# Binding across an exposed sheet of a NUDIX hydrolase

A surface that mixes strand backbone, nonpolar side chains and charges poses a chemical problem: a binder must cover the greasy parts while compensating the polar groups for the water they lose. Here an 84-residue minibinder meets such a site on a NUDIX hydrolase from an unclassified Mesorhizobium. All structures and binding outcomes are predictions, with no experiment behind them.

Target sequence: MLVNHDRKVLMGLRAAWKSAWPGHWDTIGGRVEAGETLEEALVREIQEEIGVTPTDFGWMRCIGERHPELYGKALHHVFKVIGWEGGDPSNICEEHTEIRWFDVEELQRLPNLVDCDYRRLAKLAAT

Starting binder: GLLPRILNLGGRVLFMSAEYFKDDDGRWVVDAQANLFEKRNPNEPLLAYPAYIEVRDEADGRAQMPVQIEKLKQLALEQGEKLN

The binder's three strands initially lie against target W59, R61, C62 and R120, while a loop reaches target V32 and H77. Each step mutates the template, meaning the best design so far, and mutations carry forward only when a variant becomes the template.

## The third strand and its loop

Step 1 introduces D31P/N35S/E44N. Binder D31 forms a salt bridge with target R120, binder N35 hydrogen-bonds to the backbone of target C62, and binder E44 only grazes the surface. All told, the variant is predicted to bind more weakly than the template. No reliable binding geometry emerges; proline, which lacks an amide hydrogen, may disturb the strand.

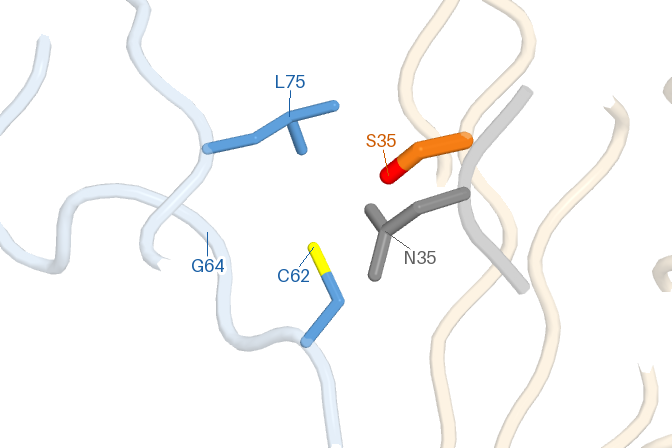
N35S near target C62, G64 and L75, with the old side chain gray, the new one orange and target residues blue. Each close-up shows one of several predicted models, with close polar atoms joined by dashes; a bond that most other predictions lack is treated as absent in the text.

Step 2 makes P4V/N43S. Binder P4 brushes target M60, while binder N43 hydrogen-bonds to the target backbone at V32 and L75. As I read the prediction, the pair is a loss for binding. The complex cannot be modelled with confidence, so no contacts explain the result.

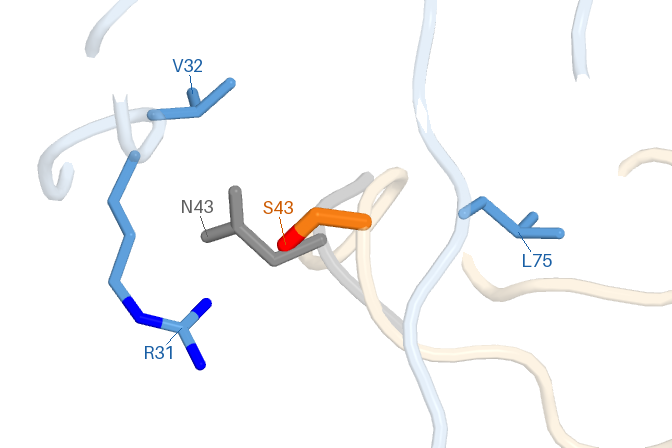
N43S beside target R31, V32 and L75.

Step 3, L2F/N35Y/N43L, replaces both hydrogen-bonding asparagines and a leucine that rests on target R61 and L124. After these mutations, the binder is expected to lose affinity relative to the template. Its placement is uncertain, perhaps because the replacements cannot reproduce the amides' bonds to the target backbone.

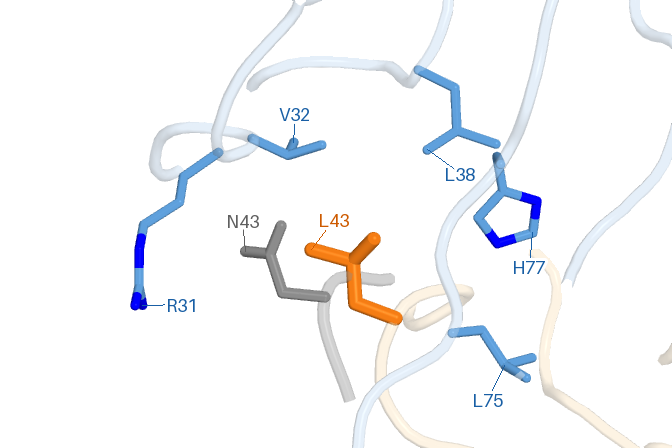
N43L among target R31, V32, L38, L75 and H77.

## The strands facing target W59 and the arginines

Step 4 combines E19D/N43G/L75R. Binder E19 pairs with target R61 and R120, binder N43 bonds to the target backbone, and the binder's own L75, in a helix, makes no lasting target contact. With these mutations, the modelled binder holds the target more firmly and becomes the template. Binder D19 keeps only the bridge to target R120, and neither other new residue engages steadily. The binder shifts, bringing its P4 and S17 onto target W59, and this reseating may outweigh the lost bonds.

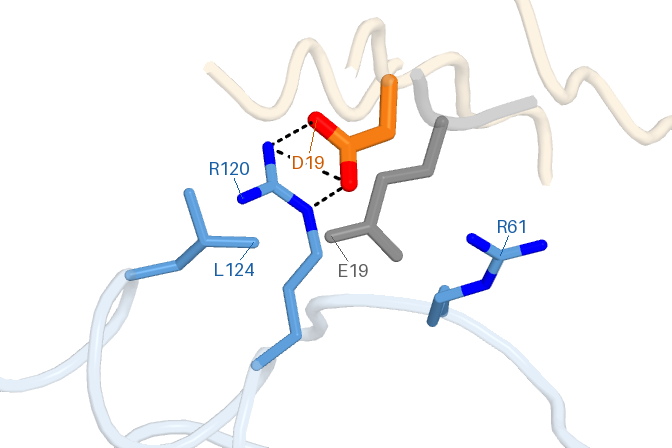
E19D with target R61, R120 and L124.

Step 5 makes P4V/F15R. Both old residues lie against target W59, and the phenylalanine also touches target L38. The variant's affinity is estimated to be far higher than the template's, and both mutations carry forward. Binder V4 covers target W59 and M60, while binder R15 keeps the ring's partners and adds a salt bridge to target E39. Arginine plausibly suits this spot by combining a nonpolar stem with a charged tip, although the two mutations' shares cannot be separated.

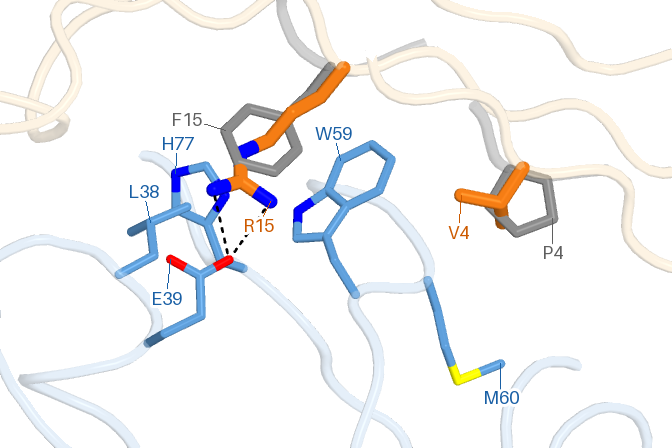
F15R and P4V with target L38, E39, W59, M60 and H77.

Step 6 tests R15M/D19E/K39P. Binder R15 and D19 pair with target E39 and R120 respectively, and binder K39 skims target E36 to L38 from the loop. Against the template, this set likely loses on predicted binding. Methionine keeps the packing without the charge pair, while glutamate reaches target R61 and R120. The lost pair or a proline-stiffened loop could be responsible.

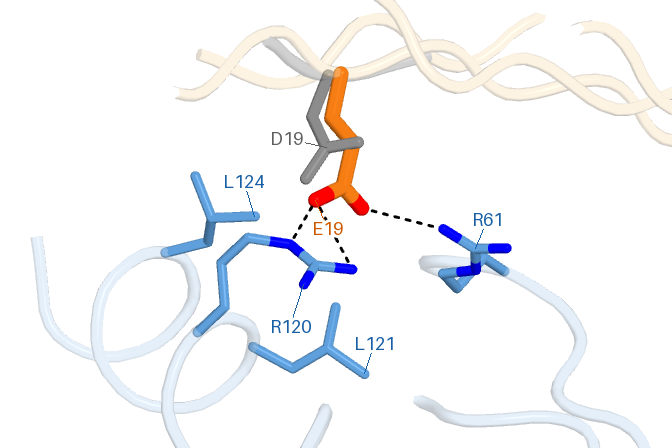
D19E near target R61, R120, L121 and L124.

Step 7 makes S17A/D19E/G43N. Binder S17 sits on target W59 and R61 and bonds to the M60 backbone; binder D19 pairs with target R120, and binder G43 grazes target L75. All told, the variant is predicted to bind more strongly, and it becomes the template. Alanine retains the packing, glutamate bridges both target arginines, and asparagine makes only glancing contact. The longer acid and a less polar position 17 may both contribute.

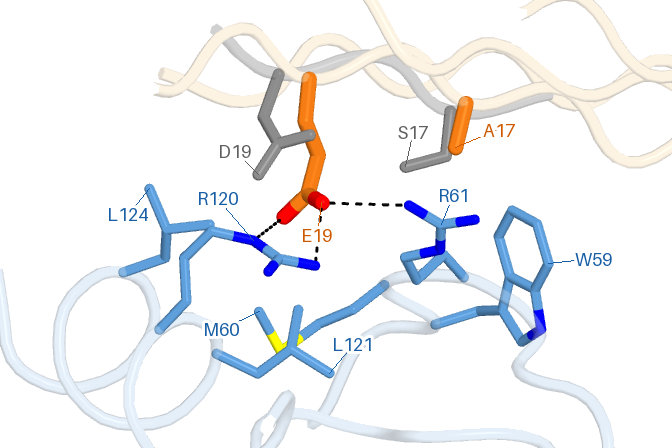
D19E and S17A with target W59, M60, R61, R120, L121 and L124.

Step 8 introduces R15L/A17S/Q33M. Binder R15 and A17 both touch target W59, and binder Q33 lies on target R61 and C62, bonding to the latter's backbone. In my reading, this is a large loss for computed binding. No dependable pose results, possibly because a salt bridge and a hydrogen bond are removed together.

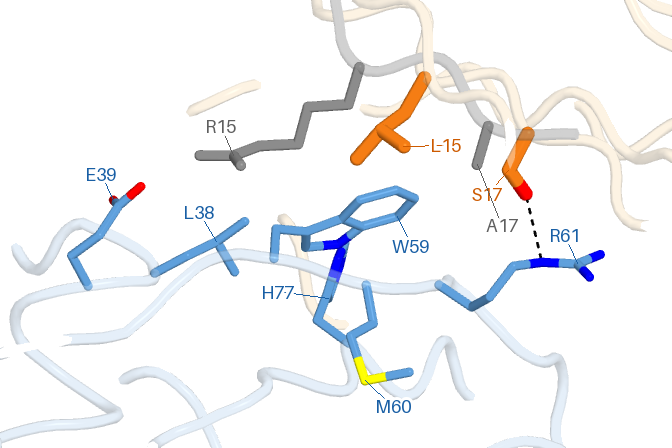
R15L and A17S with target L38, E39, W59, M60, R61 and H77.

Step 9, R15V/D31G, replaces residues that pair with target E39 and R61 respectively. After this change, the binder is expected to show a large drop in affinity from the template. The pose slides: valine touches target W59 and C62 but not L38 or E39, and glycine has no stable partner. A short, branched side chain may lack the necessary reach, and glycine may loosen the strand.

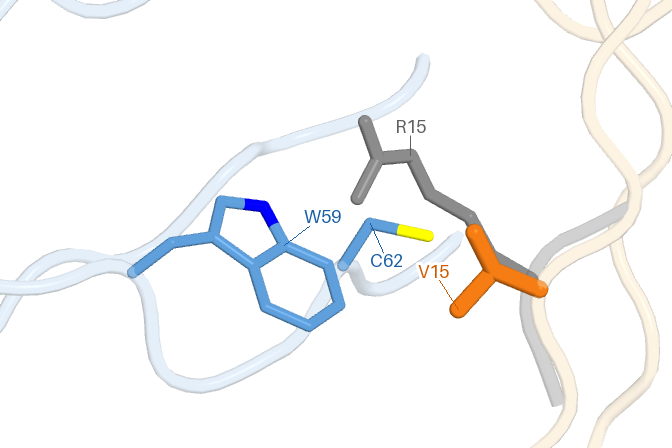
R15V near target W59 and C62, with the old binder laid onto the new pose.

## The flanks of the binder's sheet

Step 10 makes L2E/K39H. Binder L2, on the first strand, rests against target M60 and L124, while binder K39 is peripheral. With this pair, the modelled binder holds the target less firmly. It adopts a different pose in which neither new residue makes steady contact, suggesting that a carboxylate fits the nonpolar patch poorly.

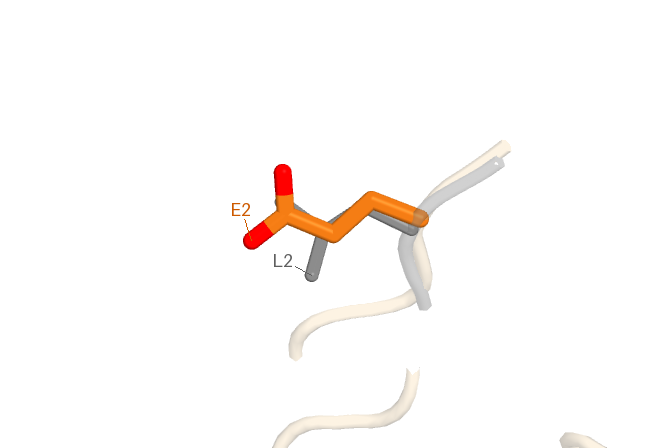
L2E, with the old binder laid onto the new pose and no target residue close enough to draw.

Step 11 tests R15L/N35W/N43F. Binder R15 spans target L38, E39 and W59, whereas the asparagines now only brush target C62, V32 and L75. Affinity is estimated to be far lower than the template's. Without a trustworthy pose, crowding by the aromatic rings remains a conjecture.

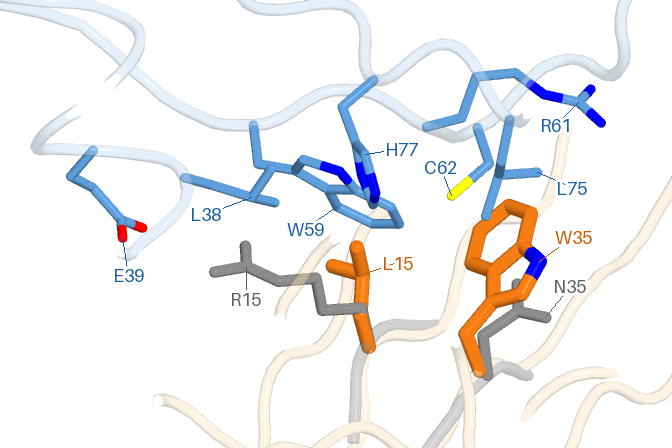
R15L and N35W with target L38, E39, W59, R61, C62, L75 and H77, the variant laid onto the earlier design's pose.

Step 12 combines L2F/D31H/Q33M. The leucine touches target M60 and L124, the aspartate pairs with target R61, and the glutamine bonds to target C62. Against the template, the variant likely loses heavily on predicted binding. Phenylalanine retains only target L124, and the other two positions disengage. Losing the third strand's polar anchors is a plausible cause.

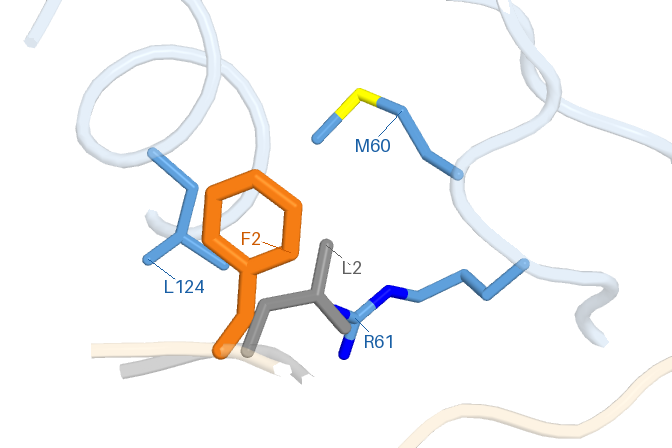
L2F beside target M60, R61 and L124.

## The loop and the neighbouring strands

Step 13 makes V4M/R40T/P42I. Binder V4 covers target W59 and M60, and binder P42 lies on target V32 and L38. Binder R40 touches target T37, bonds to the G35 backbone and pairs with E40. All told, the variant is predicted to bind far more weakly. Methionine and isoleucine preserve their predecessors' contacts but threonine keeps none, which points to the missing arginine without isolating it.

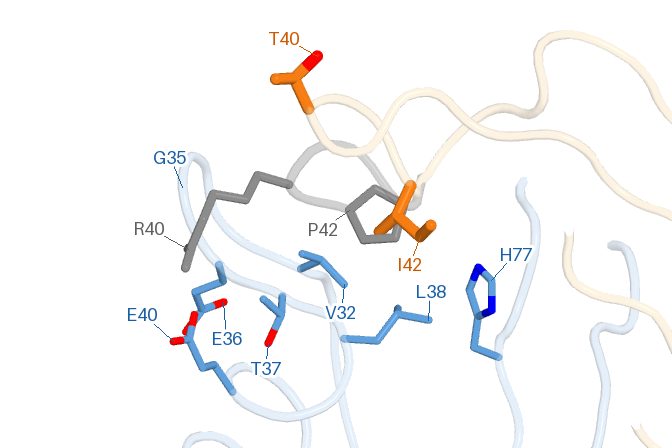
P42I and R40T with target V32, G35, E36, T37, L38, E40 and H77.

Step 14 introduces F21Q/D31E/P42Y. These binder residues meet target R120, R61 and the V32/L38 patch respectively. I read the prediction as a large loss for binding. Glutamine hydrogen-bonds to target R120, glutamate keeps the salt bridge, and tyrosine trades target V32 for T37. Binder Q33 and F37 lose their packing against target C62, so the mutations may unsettle the wider fit.

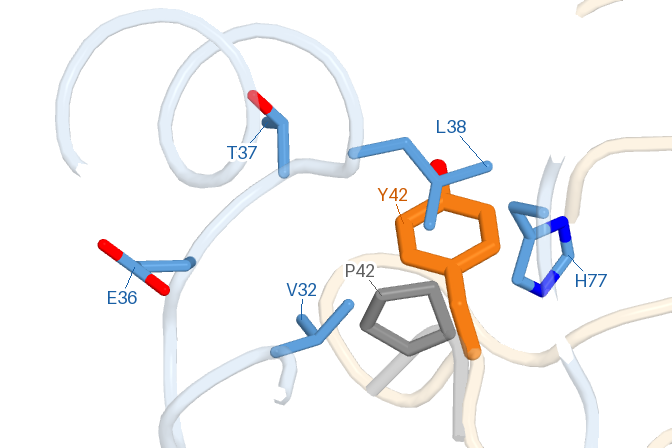
P42Y among target V32, E36, T37, L38 and H77.

Step 15 tests R15M/M16L/P42L. Binder R15 spans target L38, E39 and W59, binder M16 grazes W59, and binder P42 covers target V32 and L38. After these mutations, affinity is expected to be about level with the template, which stays. Binder M15 keeps the nonpolar contacts, and binder L42 adds target T37 as binder R40 releases G35 and T37. Fresh loop packing may offset the lost polar bonds, so the bridge to target E39 appears replaceable.

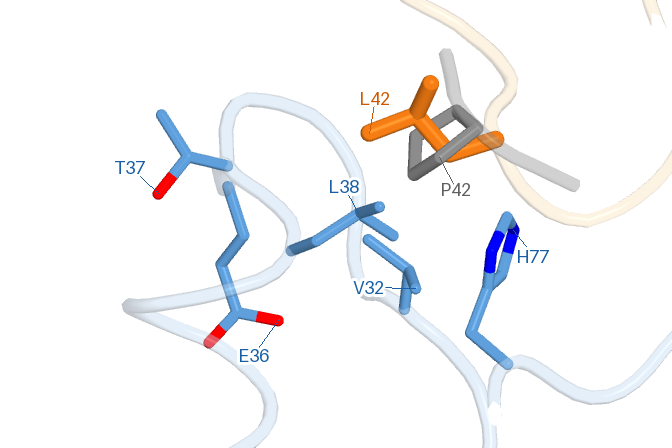
P42L among target V32, E36, T37, L38 and H77.

Step 16 makes I6E/R15I/D31A. Binder I6 and R15 both contact target W59, and binder D31 pairs with target R61. With this set, the modelled binder holds the target far less firmly. Glutamate and alanine find no steady partner, and isoleucine settles on target W59 and C62 as the pose shifts. The resemblance to step 9 suggests a shared cause, either branching at binder position 15 or removal of the aspartate.

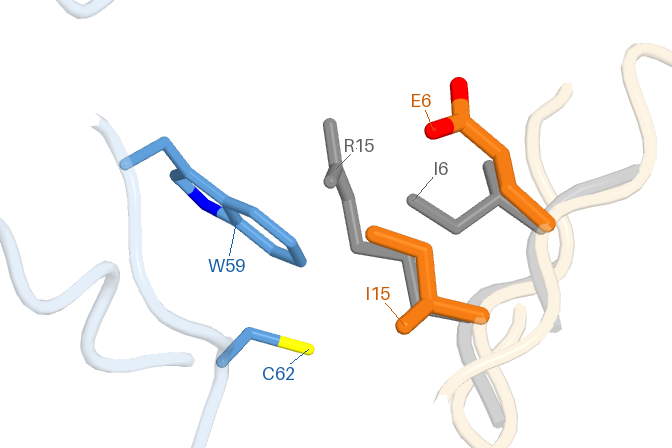
R15I and I6E near target W59 and C62, with the old binder laid onto the new pose.

## The interface as a whole

The best design is the template from step 7, predicted to bind far better than the start and with a confidently modelled interface. Because binder E19 and N43 are restored, its net mutations are P4V/F15R/S17A/L75R.

Final binder: GLLVRILNLGGRVLRMAAEYFKDDDGRWVVDAQANLFEKRNPNEPLLAYPAYIEVRDEADGRAQMPVQIEKLKQRALEQGEKLN

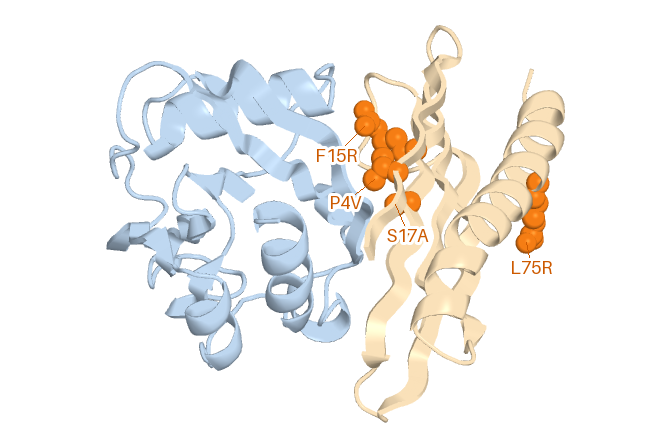
The final complex, target pale blue and binder pale orange, with side chains that differ from the start as orange spheres.

Since every step changes several residues, preferences at single positions are inferences. The predictions favor compact nonpolar side chains at binder positions 2, 4, 6 and 17, covering target W59, M60 and L124. Binder position 15 does best with a long side chain that reaches target L38 and W59: arginine adds a bridge to target E39, although methionine serves in one combination.

Around this core, they favor acids at binder positions 19 and 31 facing the target arginines, and glutamine at 33 for the backbone of target C62. Binder F21 covers target R120, and binder F37, never varied, covers target C62, L75 and H77. In the loop, they favor binder R40 against target E40, with proline or possibly leucine at binder position 42.

The predictions disfavor combinations that put acids at binder positions 2 or 6, place valine, isoleucine or leucine at 15, bring large aromatic rings to 35 or 42, or strip the polar side chains from 31, 33 or 40.